The target is a Peptidase inhibitor family I36 protein, with this sequence: MPSRAAAWECDHGWFCAYDGPHGTQRLTAIYPSACGQIVNIGLEGKGDKMSSYWNRSDRAIWFLNWTGSTWDTLFVTGKYGHQYTVPSHADNKIDAIQLHCIP
The starting design is a nanobody, with both chains numbered sequentially as shown: QVQLVESGGGLVQAGDSLRLSCAASGLTFSNYDIGWFRQAPGREREFVASILWRTGSTYGTDSVKGRFAISRDNAKNTMYLQMNSLKPEDTAVYYCAAMDFRDRDYPTYYWGQGTQVTVSS

Predicted complex (target, then binder):
């Protein structure tokens, strides 16, 4: 029998985002490197988008939508978080994240 | 020139309540994501709670959920942190912040000078 891809693949210390609502089809894995920098974690388009996430990093995460003139924060999650589904108001809207760092 | 000034810190016993205030000048809080952060000695400054400017929605870190409540009074250009059921691990310097996300790559943070909260057993 073929093996199945494991849900919720995410190394300790990383932020991971997934297309599936239960940690399936990982879209990106980001290790915090720059302080305060905004990271483009996915581009809208033909259907690929964040539906779930797991923040195993030491950074709080701001989930951002670009309005054309400023970043609009859709929601926030704390460091070393649990496995979560993206809130419905942010579904299909997340353009970027900030892995919060205090200089 | 932006100035954020915290007040309301002090020495309390475990189980007590405190209310922190942050008054702003040089910016209007209702136009910014705003929040509270804290730093214990020898530790990194950590996120506590925030209010998002557009929706008014609030978020708090897991360790304070159900105990701390962030709010704002736009008429006074002031935000508050109501801290209930305080624990010794809440001991820290508490900082208010306003976050300006207009720069696409690097947001600007405005910080207060901090107010000490000490919770004894």
């Amino acid at each position: 029998m073929p093996s199945r891809a494991a849900a919720w693949e995410c190394d300790h210390g990383w932020f991971c985002a997934y297309d599936g609502p239960h940690g399936t089809q990982r879209l990106t894995a980001i290790y915090p490197s720059a302080c305060g920098q905004i990271v483009n974690i996915g581009l809208e388009g033909k259907g690929d988008k964040m539906s779930s996430y797991w923040n195993r990093s030491d950074r709080a995460i701001w989930f951002l939508n670009w309005t054309g003139s400023t970043w609009d924060t859709l929601f926030v999650t704390g460091k070393y978080g649990h496995q979560y589904t993206v809130p419905s108001h942010a579904d299909n809207k997340i353009d970027a994240i900030q892995l919060h760092c205090i200089p | 020139q932006v100035q954020l000034v915290e007040s309301g810190g002090g020495l309390v016993q475990a189980g007590d309540s405190l209310r922190l205030s942050c008054a702003a000048s040089g910016l209007t809080f209702s136009n910014y994501d705003i929040g509270w952060f804290r730093q214990a000695p020898g530790r990194e400054r950590e996120f506590v709670a925030s209010i998002l400017w557009r929706t008014g929605s609030t978020y708090g870190t897991d360790s304070v959920k159900g105990r701390f409540a962030i709010s704002r009074d736009n008429a006074k250009n002031t935000m508050y942190l109501q801290m209930n059921s305080l624990k010794p691990e809440d001991t820290a310097v508490y900082y208010c912040a306003a976050m300006d996300f207009r720069d696409r790559d690097y947001p600007t943070y405005y910080w207060g000078q901090g107010t000490q909260v000490t919770v004894s057993s």
Every structure here is a computer model, and every statement about better or worse binding is a computed prediction, not a laboratory measurement.

Does the p.Tyr59Leu variant bind the target less well than the incumbent, here the starting design?

Result: Yes, it is predicted to bind far less well, so the starting design stays the incumbent. Tyr59 sits in CDR2 of the binder, where its side chain packs against Phe75 and Val76 of the target. With leucine there, the modelling no longer settles on a trustworthy pose, so the new contacts cannot be read. A likely reason is that leucine keeps the greasiness but loses both the aromatic ring and the polar hydroxyl.

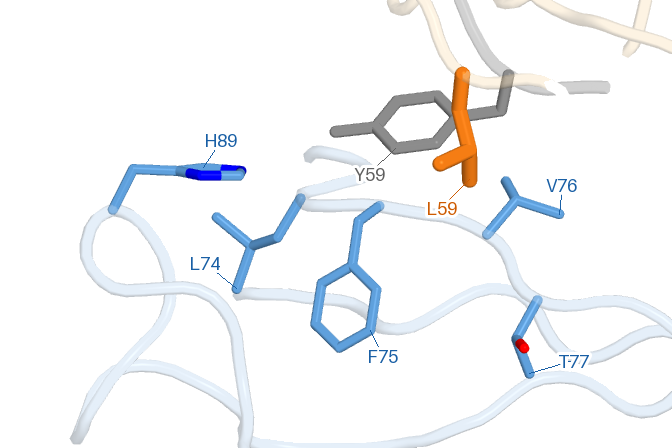
Close-up of p.Tyr59Leu near target residues Leu74, Phe75, Val76, Thr77 and His89, with the old side chain in gray, the new one in orange and the target in blue. The close-ups each come from a single predicted structure, whose polar contacts are dashed; the description keeps to bonds found in a majority of the models.

Would p.Asp33Trp leave the binder binding the target any differently from the incumbent?

Result: Yes, much more weakly, according to the prediction, and the incumbent is unchanged. Asp33 is in CDR1 and hydrogen-bonds to the target's Thr73. The tryptophan variant gives no dependable pose, so its contacts are unknown. Tryptophan is far larger than aspartate and carries no charge, so it probably neither fits the space nor replaces the polar contact.

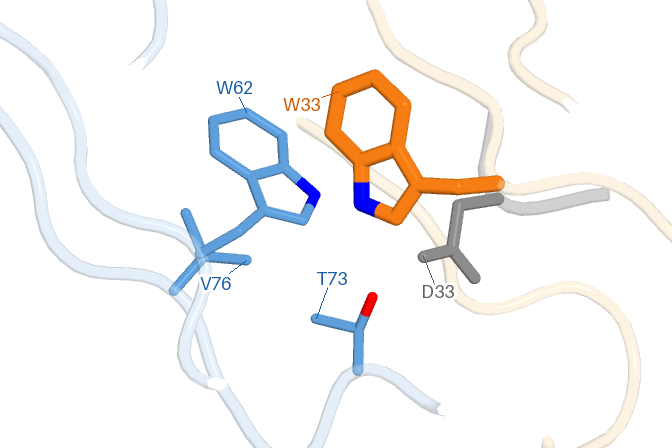
Close-up of p.Asp33Trp, laid onto the earlier design's pose, with target residues Trp62, Thr73 and Val76.

Do p.Leu52Thr and p.Asp105Glu together make this binder a weaker binder of the target?

Result: No, a stronger one is predicted, and the pair becomes the new incumbent. Residue 52, in CDR2, packs on the target's Thr73 both before and after the change. Residue 105, in CDR3, keeps its backbone-to-backbone hydrogen bond with the target's Ile38. The listed contacts therefore do not explain the gain. Threonine may suit a polar neighbor such as Thr73 better than leucine does, but the two mutations arrive together and neither can be given the credit.

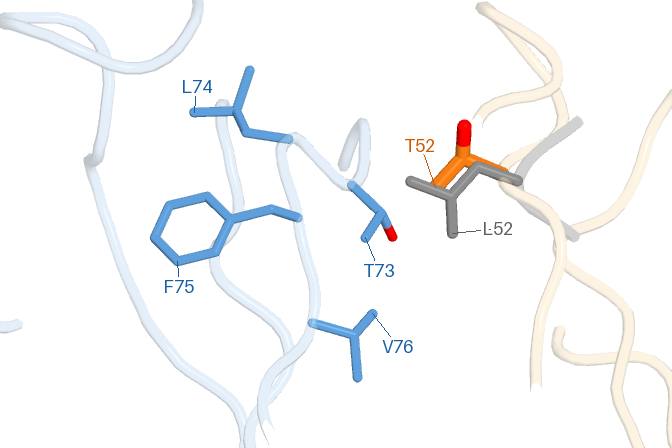
Close-up of p.Leu52Thr near target residues Thr73, Leu74, Phe75 and Val76.

Is p.Met99Ile deleterious to binding of the target?

Result: No; it is predicted to be strongly advantageous, and it joins the incumbent. Residue 99 is in CDR3 and packs on the target's Trp62 with either side chain. Isoleucine is stiffer than methionine, so it may lose less freedom on being held against that ring. Nearby, the binder's Phe101 gains packing on Ile38 and Gln98 of the target, while Tyr109 gives up its contacts with His100.

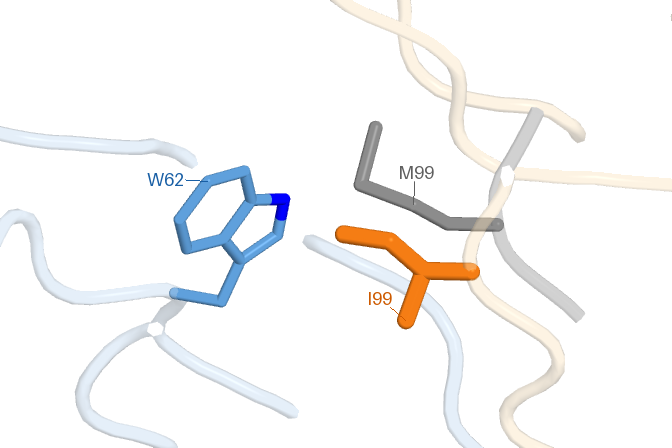
Close-up of p.Met99Ile against target residue Trp62.

Does the variant with p.Phe101Tyr and p.Arg102Asn bind the target less well than the incumbent?

Result: Yes, far less well by prediction, and the incumbent stands. In CDR3, Phe101 packs on Ile38, Trp62, Leu64, Trp71 and Gln98 of the target, while its backbone hydrogen-bonds to Thr70 and Trp71. Tyrosine gains hydrogen bonds to Thr73 and Gln98 but loses those backbone bonds and the packing on Trp62. Adding a polar hydroxyl to a mostly greasy pocket may be what disturbs the fit. Arg102 only grazes the target beforehand, and Asn102 has no lasting contact. The mutations are not separated, so the blame is shared.

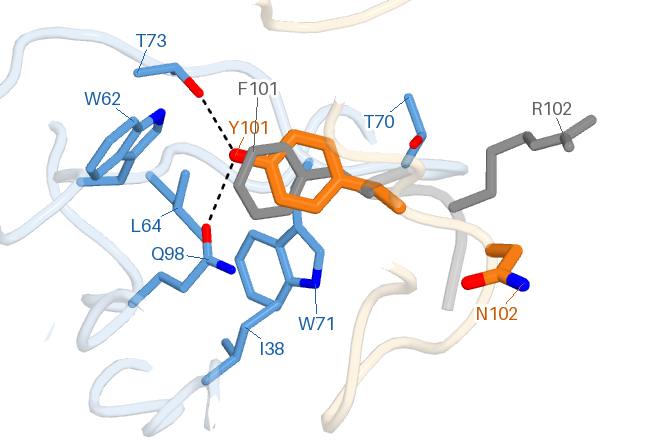
Close-up of p.Phe101Tyr and p.Arg102Asn with target residues Ile38, Trp62, Leu64, Thr70, Trp71, Thr73 and Gln98.

Would p.Tyr59Phe plus p.Pro107Leu leave the binder binding the target any differently from the incumbent?

Result: Yes, much more weakly, the model predicts, so neither mutation is kept. In the incumbent, the Tyr59 side chain hydrogen-bonds to the target's Leu74 backbone as well as packing on Phe75 and Val76. Phenylalanine keeps the packing but has no hydroxyl with which to make that bond. At position 107 in CDR3, leucine still touches Ile38 and Gln98 but loses Gly36. This candidate cannot say which change costs more.

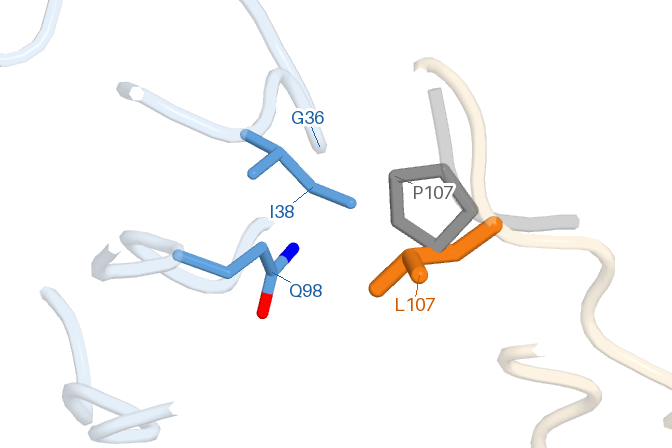
Close-up of p.Pro107Leu with target residues Gly36, Ile38 and Gln98.

Does p.Tyr106Leu make this binder a weaker binder of the target?

Result: Yes, weaker by prediction, and the incumbent remains. Tyr106, in CDR3, packs on the target's Gln37. Leucine makes only faint contact with Cys35, Gly36 and Gln37, probably because it is smaller and lacks the flat aromatic ring. The backbone hydrogen bond from the binder's Asp103 to Trp71 also disappears.

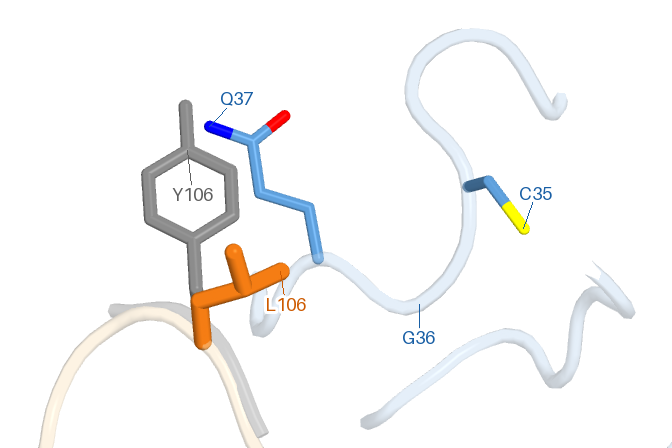
Close-up of p.Tyr106Leu with target residues Cys35, Gly36 and Gln37.

Is the combination of p.Thr52Gln and p.Pro107Phe deleterious to binding of the target?

Result: Yes, the prediction is strongly deleterious, and the incumbent holds. Thr52 packs on Thr73 of the target, and Pro107 on Gly36, Ile38 and Gln98. The variant yields no reliable pose, so what replaces those contacts is unknown. Both new side chains are larger than the old ones, and crowding is a reasonable suspicion, though the two effects cannot be told apart.

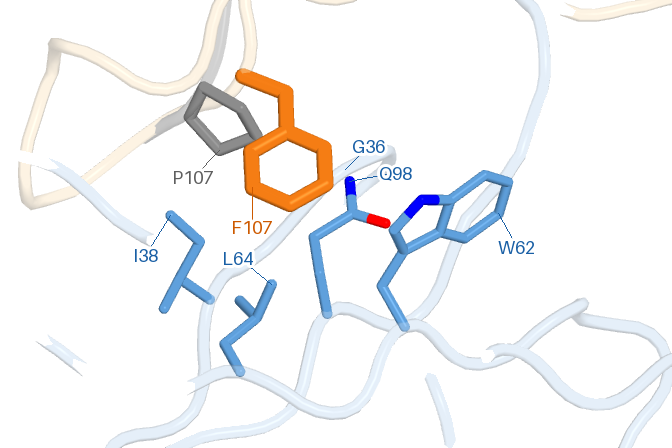
Close-up of p.Pro107Phe with target residues Gly36, Ile38, Trp62, Leu64 and Gln98.

Does the candidate with p.Glu105Asp and p.Tyr106Trp bind the target less well than the incumbent?

Result: Yes, it is predicted to bind less well, and the incumbent is kept. Asp105 retains the backbone-to-backbone bond with the target's Ile38. Trp106 packs on Gln37, as tyrosine does, and adds Gly36. These local contacts do not account for the loss. Elsewhere, the binder's Tyr109 gives up its contacts with Cys101 and gains a hydrogen bond to His100, which may signal a small shift in the interface.

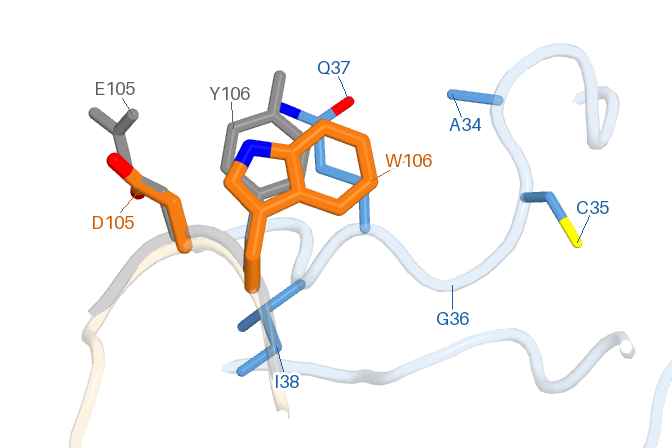
Close-up of p.Tyr106Trp and p.Glu105Asp with target residues Ala34, Cys35, Gly36, Gln37 and Ile38.

Would p.Asp33His leave the binder binding the target any differently from the incumbent?

Result: Yes, much more weakly, as modelled, so aspartate stays. In the incumbent, Asp33 hydrogen-bonds to both Trp62 and Thr73 of the target. No trustworthy pose emerges with histidine, leaving its contacts unreadable. Histidine is polar too, but it is bulkier and lacks aspartate's negative charge, which may be why polarity alone does not rescue it.

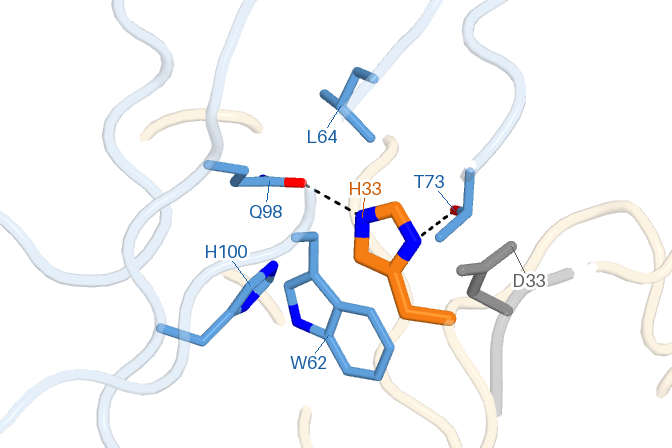
Close-up of p.Asp33His with target residues Trp62, Leu64, Thr73, Gln98 and His100.

Does p.Tyr59Phe, this time on its own, make this binder a weaker binder of the target?

Result: Yes, weaker by prediction, and the incumbent is unchanged. The packing on Phe75 and Val76 survives, but the side chain's hydrogen bond to the Leu74 backbone is gone. Since the two residues differ only by a hydroxyl, that lost bond is the simplest explanation. The binder's Tyr109 also trades its Cys101 contacts for His100.

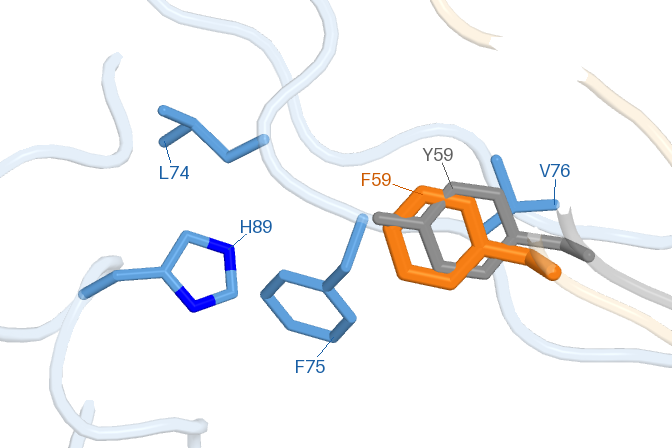
Close-up of p.Tyr59Phe with target residues Leu74, Phe75, Val76 and His89.

Are p.Asp33Tyr and p.Phe101Leu, taken together, deleterious to binding of the target?

Result: Yes, strongly deleterious by prediction, and neither is carried forward. The change puts at risk Asp33's hydrogen bonds to Trp62 and Thr73 and Phe101's broad packing around Trp62 and Trp71. The model finds no dependable pose, so the replacements cannot be inspected. One mutation swaps a small charged group for a bulky ring, and the other removes a ring; either could plausibly hurt.

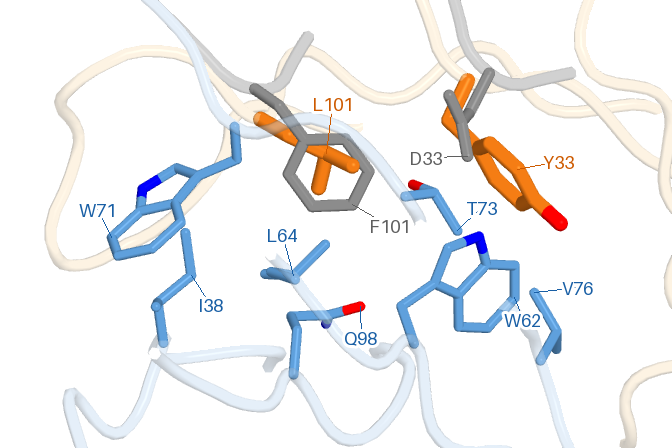
Close-up of p.Phe101Leu and p.Asp33Tyr, laid onto the earlier design's pose, with target residues Ile38, Trp62, Leu64, Trp71, Thr73, Val76 and Gln98.

Does the p.Pro107Ala variant bind the target less well than the incumbent?

Result: No, it is predicted to bind better, and it becomes the new incumbent. Pro107 packs on Gly36, Ile38 and Gln98 of the target. Alanine gives up Ile38 but keeps the other two and gains a backbone-to-backbone hydrogen bond with Gly36. Alanine is smaller than proline and its backbone is less constrained, which may allow that closer match. The binder's Tyr106 now packs on Gly36 as well.

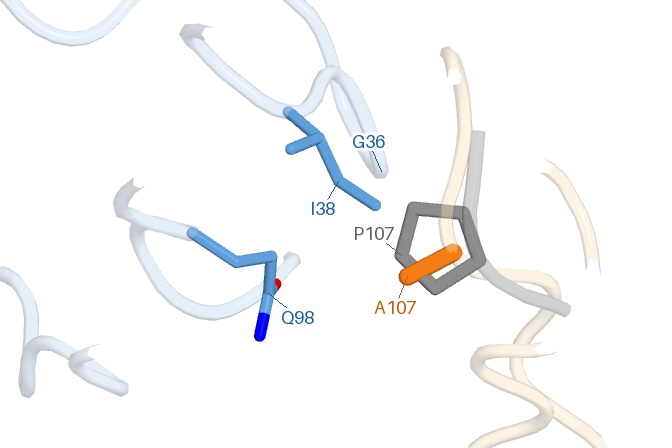
Close-up of p.Pro107Ala with target residues Gly36, Ile38 and Gln98.

Would p.Asp33Val with p.Tyr106Leu leave the binder binding the target any differently from the incumbent?

Result: Yes, much more weakly, the prediction says, and the incumbent stays. Val33 merely brushes Trp62 and Thr73, where aspartate hydrogen-bonds to both. Valine is close to aspartate in size but has no polar group, so the missing polarity probably matters. Leu106 still packs on Gly36. The mutations are tested together, so their shares of the loss remain open.

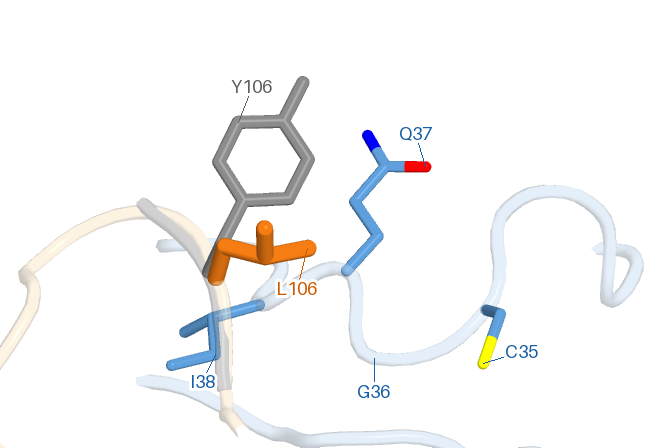
Close-up of p.Tyr106Leu with target residues Cys35, Gly36, Gln37 and Ile38.

Does p.Asp103Asn make this binder a weaker binder of the target?

Result: No, predicted binding is essentially unchanged, and the incumbent is retained. Residue 103, in CDR3, reaches the target's Trp71 through its backbone, and that hydrogen bond persists with asparagine. Because the side chain makes no listed contact, losing its charge would be expected to matter little.

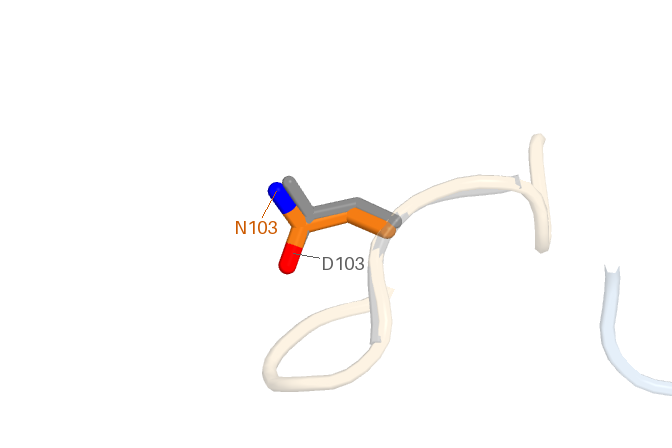
Close-up of p.Asp103Asn, with no target residue near enough to be drawn.

Is the pairing of p.Arg54Gly and p.Phe101His deleterious to binding of the target?

Result: Yes, it is predicted to be deleterious, and the incumbent is kept. Arg54, in CDR2, packs on the target's Asp72 and forms a salt bridge with it; glycine has no side chain to do either. His101 keeps the backbone bonds to Thr70 and Trp71 and gains a hydrogen bond to Gln98, but it no longer packs on Leu64. The lost charge pairing is a plausible cause, though the histidine may contribute too.

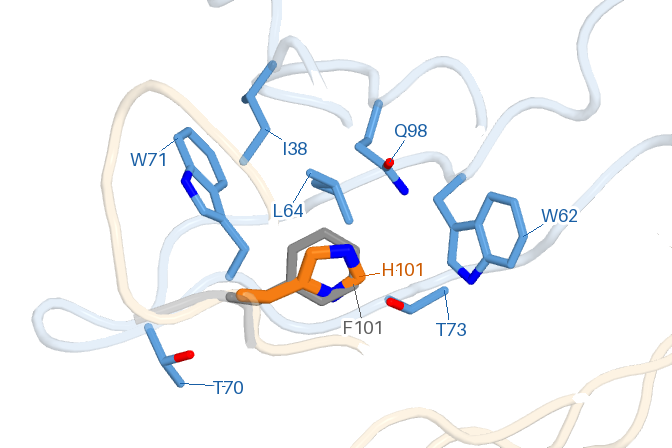
Close-up of p.Phe101His with target residues Ile38, Trp62, Leu64, Thr70, Trp71, Thr73 and Gln98.

The overall best is the p.Pro107Ala candidate, which carries p.Leu52Thr, p.Met99Ile, p.Asp105Glu and p.Pro107Ala, and is predicted to bind far better than the starting design: QVQLVESGGGLVQAGDSLRLSCAASGLTFSNYDIGWFRQAPGREREFVASITWRTGSTYGTDSVKGRFAISRDNAKNTMYLQMNSLKPEDTAVYYCAAIDFRDREYATYYWGQGTQVTVSS

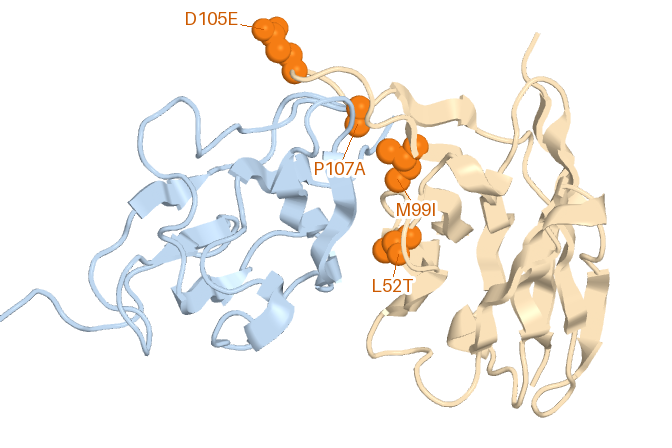
The whole final complex, with the target in pale blue, the binder in pale orange and the side chains that differ from the start as orange spheres.

What does this target want from a binder? The predictions favor a small, negatively charged aspartate at position 33, beside the target's Trp62 and Thr73. Tryptophan and histidine each cost a great deal there on their own, and tyrosine and valine fare no better in pairs. Position 59 favors tyrosine, whose ring packs on Phe75 and Val76 while its hydroxyl reaches the Leu74 backbone; removing just the hydroxyl already weakens predicted binding.

In CDR3, position 99 favors isoleucine over methionine against Trp62. Position 101 appears to want phenylalanine amid Trp62, Leu64 and Trp71, though each replacement was tried alongside another mutation. Position 106 favors tyrosine over leucine near Gly36 and Gln37; tryptophan also does worse, but only in a pair. Position 107 favors small alanine beside Gly36, while leucine and phenylalanine both appear in losing pairs.

Some lessons stay tentative. Threonine at 52 and glutamate at 105 improve the prediction together, so their separate worth is unknown. Arg54 looks valuable for its charge pairing with Asp72, but its loss was tested only together with a change at 101. Position 103 tolerates asparagine, in keeping with a contact made by the backbone.

Overall, the predictions favor keeping the charged and hydroxyl groups that meet the target's polar spots, placing firm greasy or aromatic side chains against its tryptophans, and staying small beside Gly36. They advise against bulk or lost charge at 33, and against trimming the aromatic residues at 59 and 106.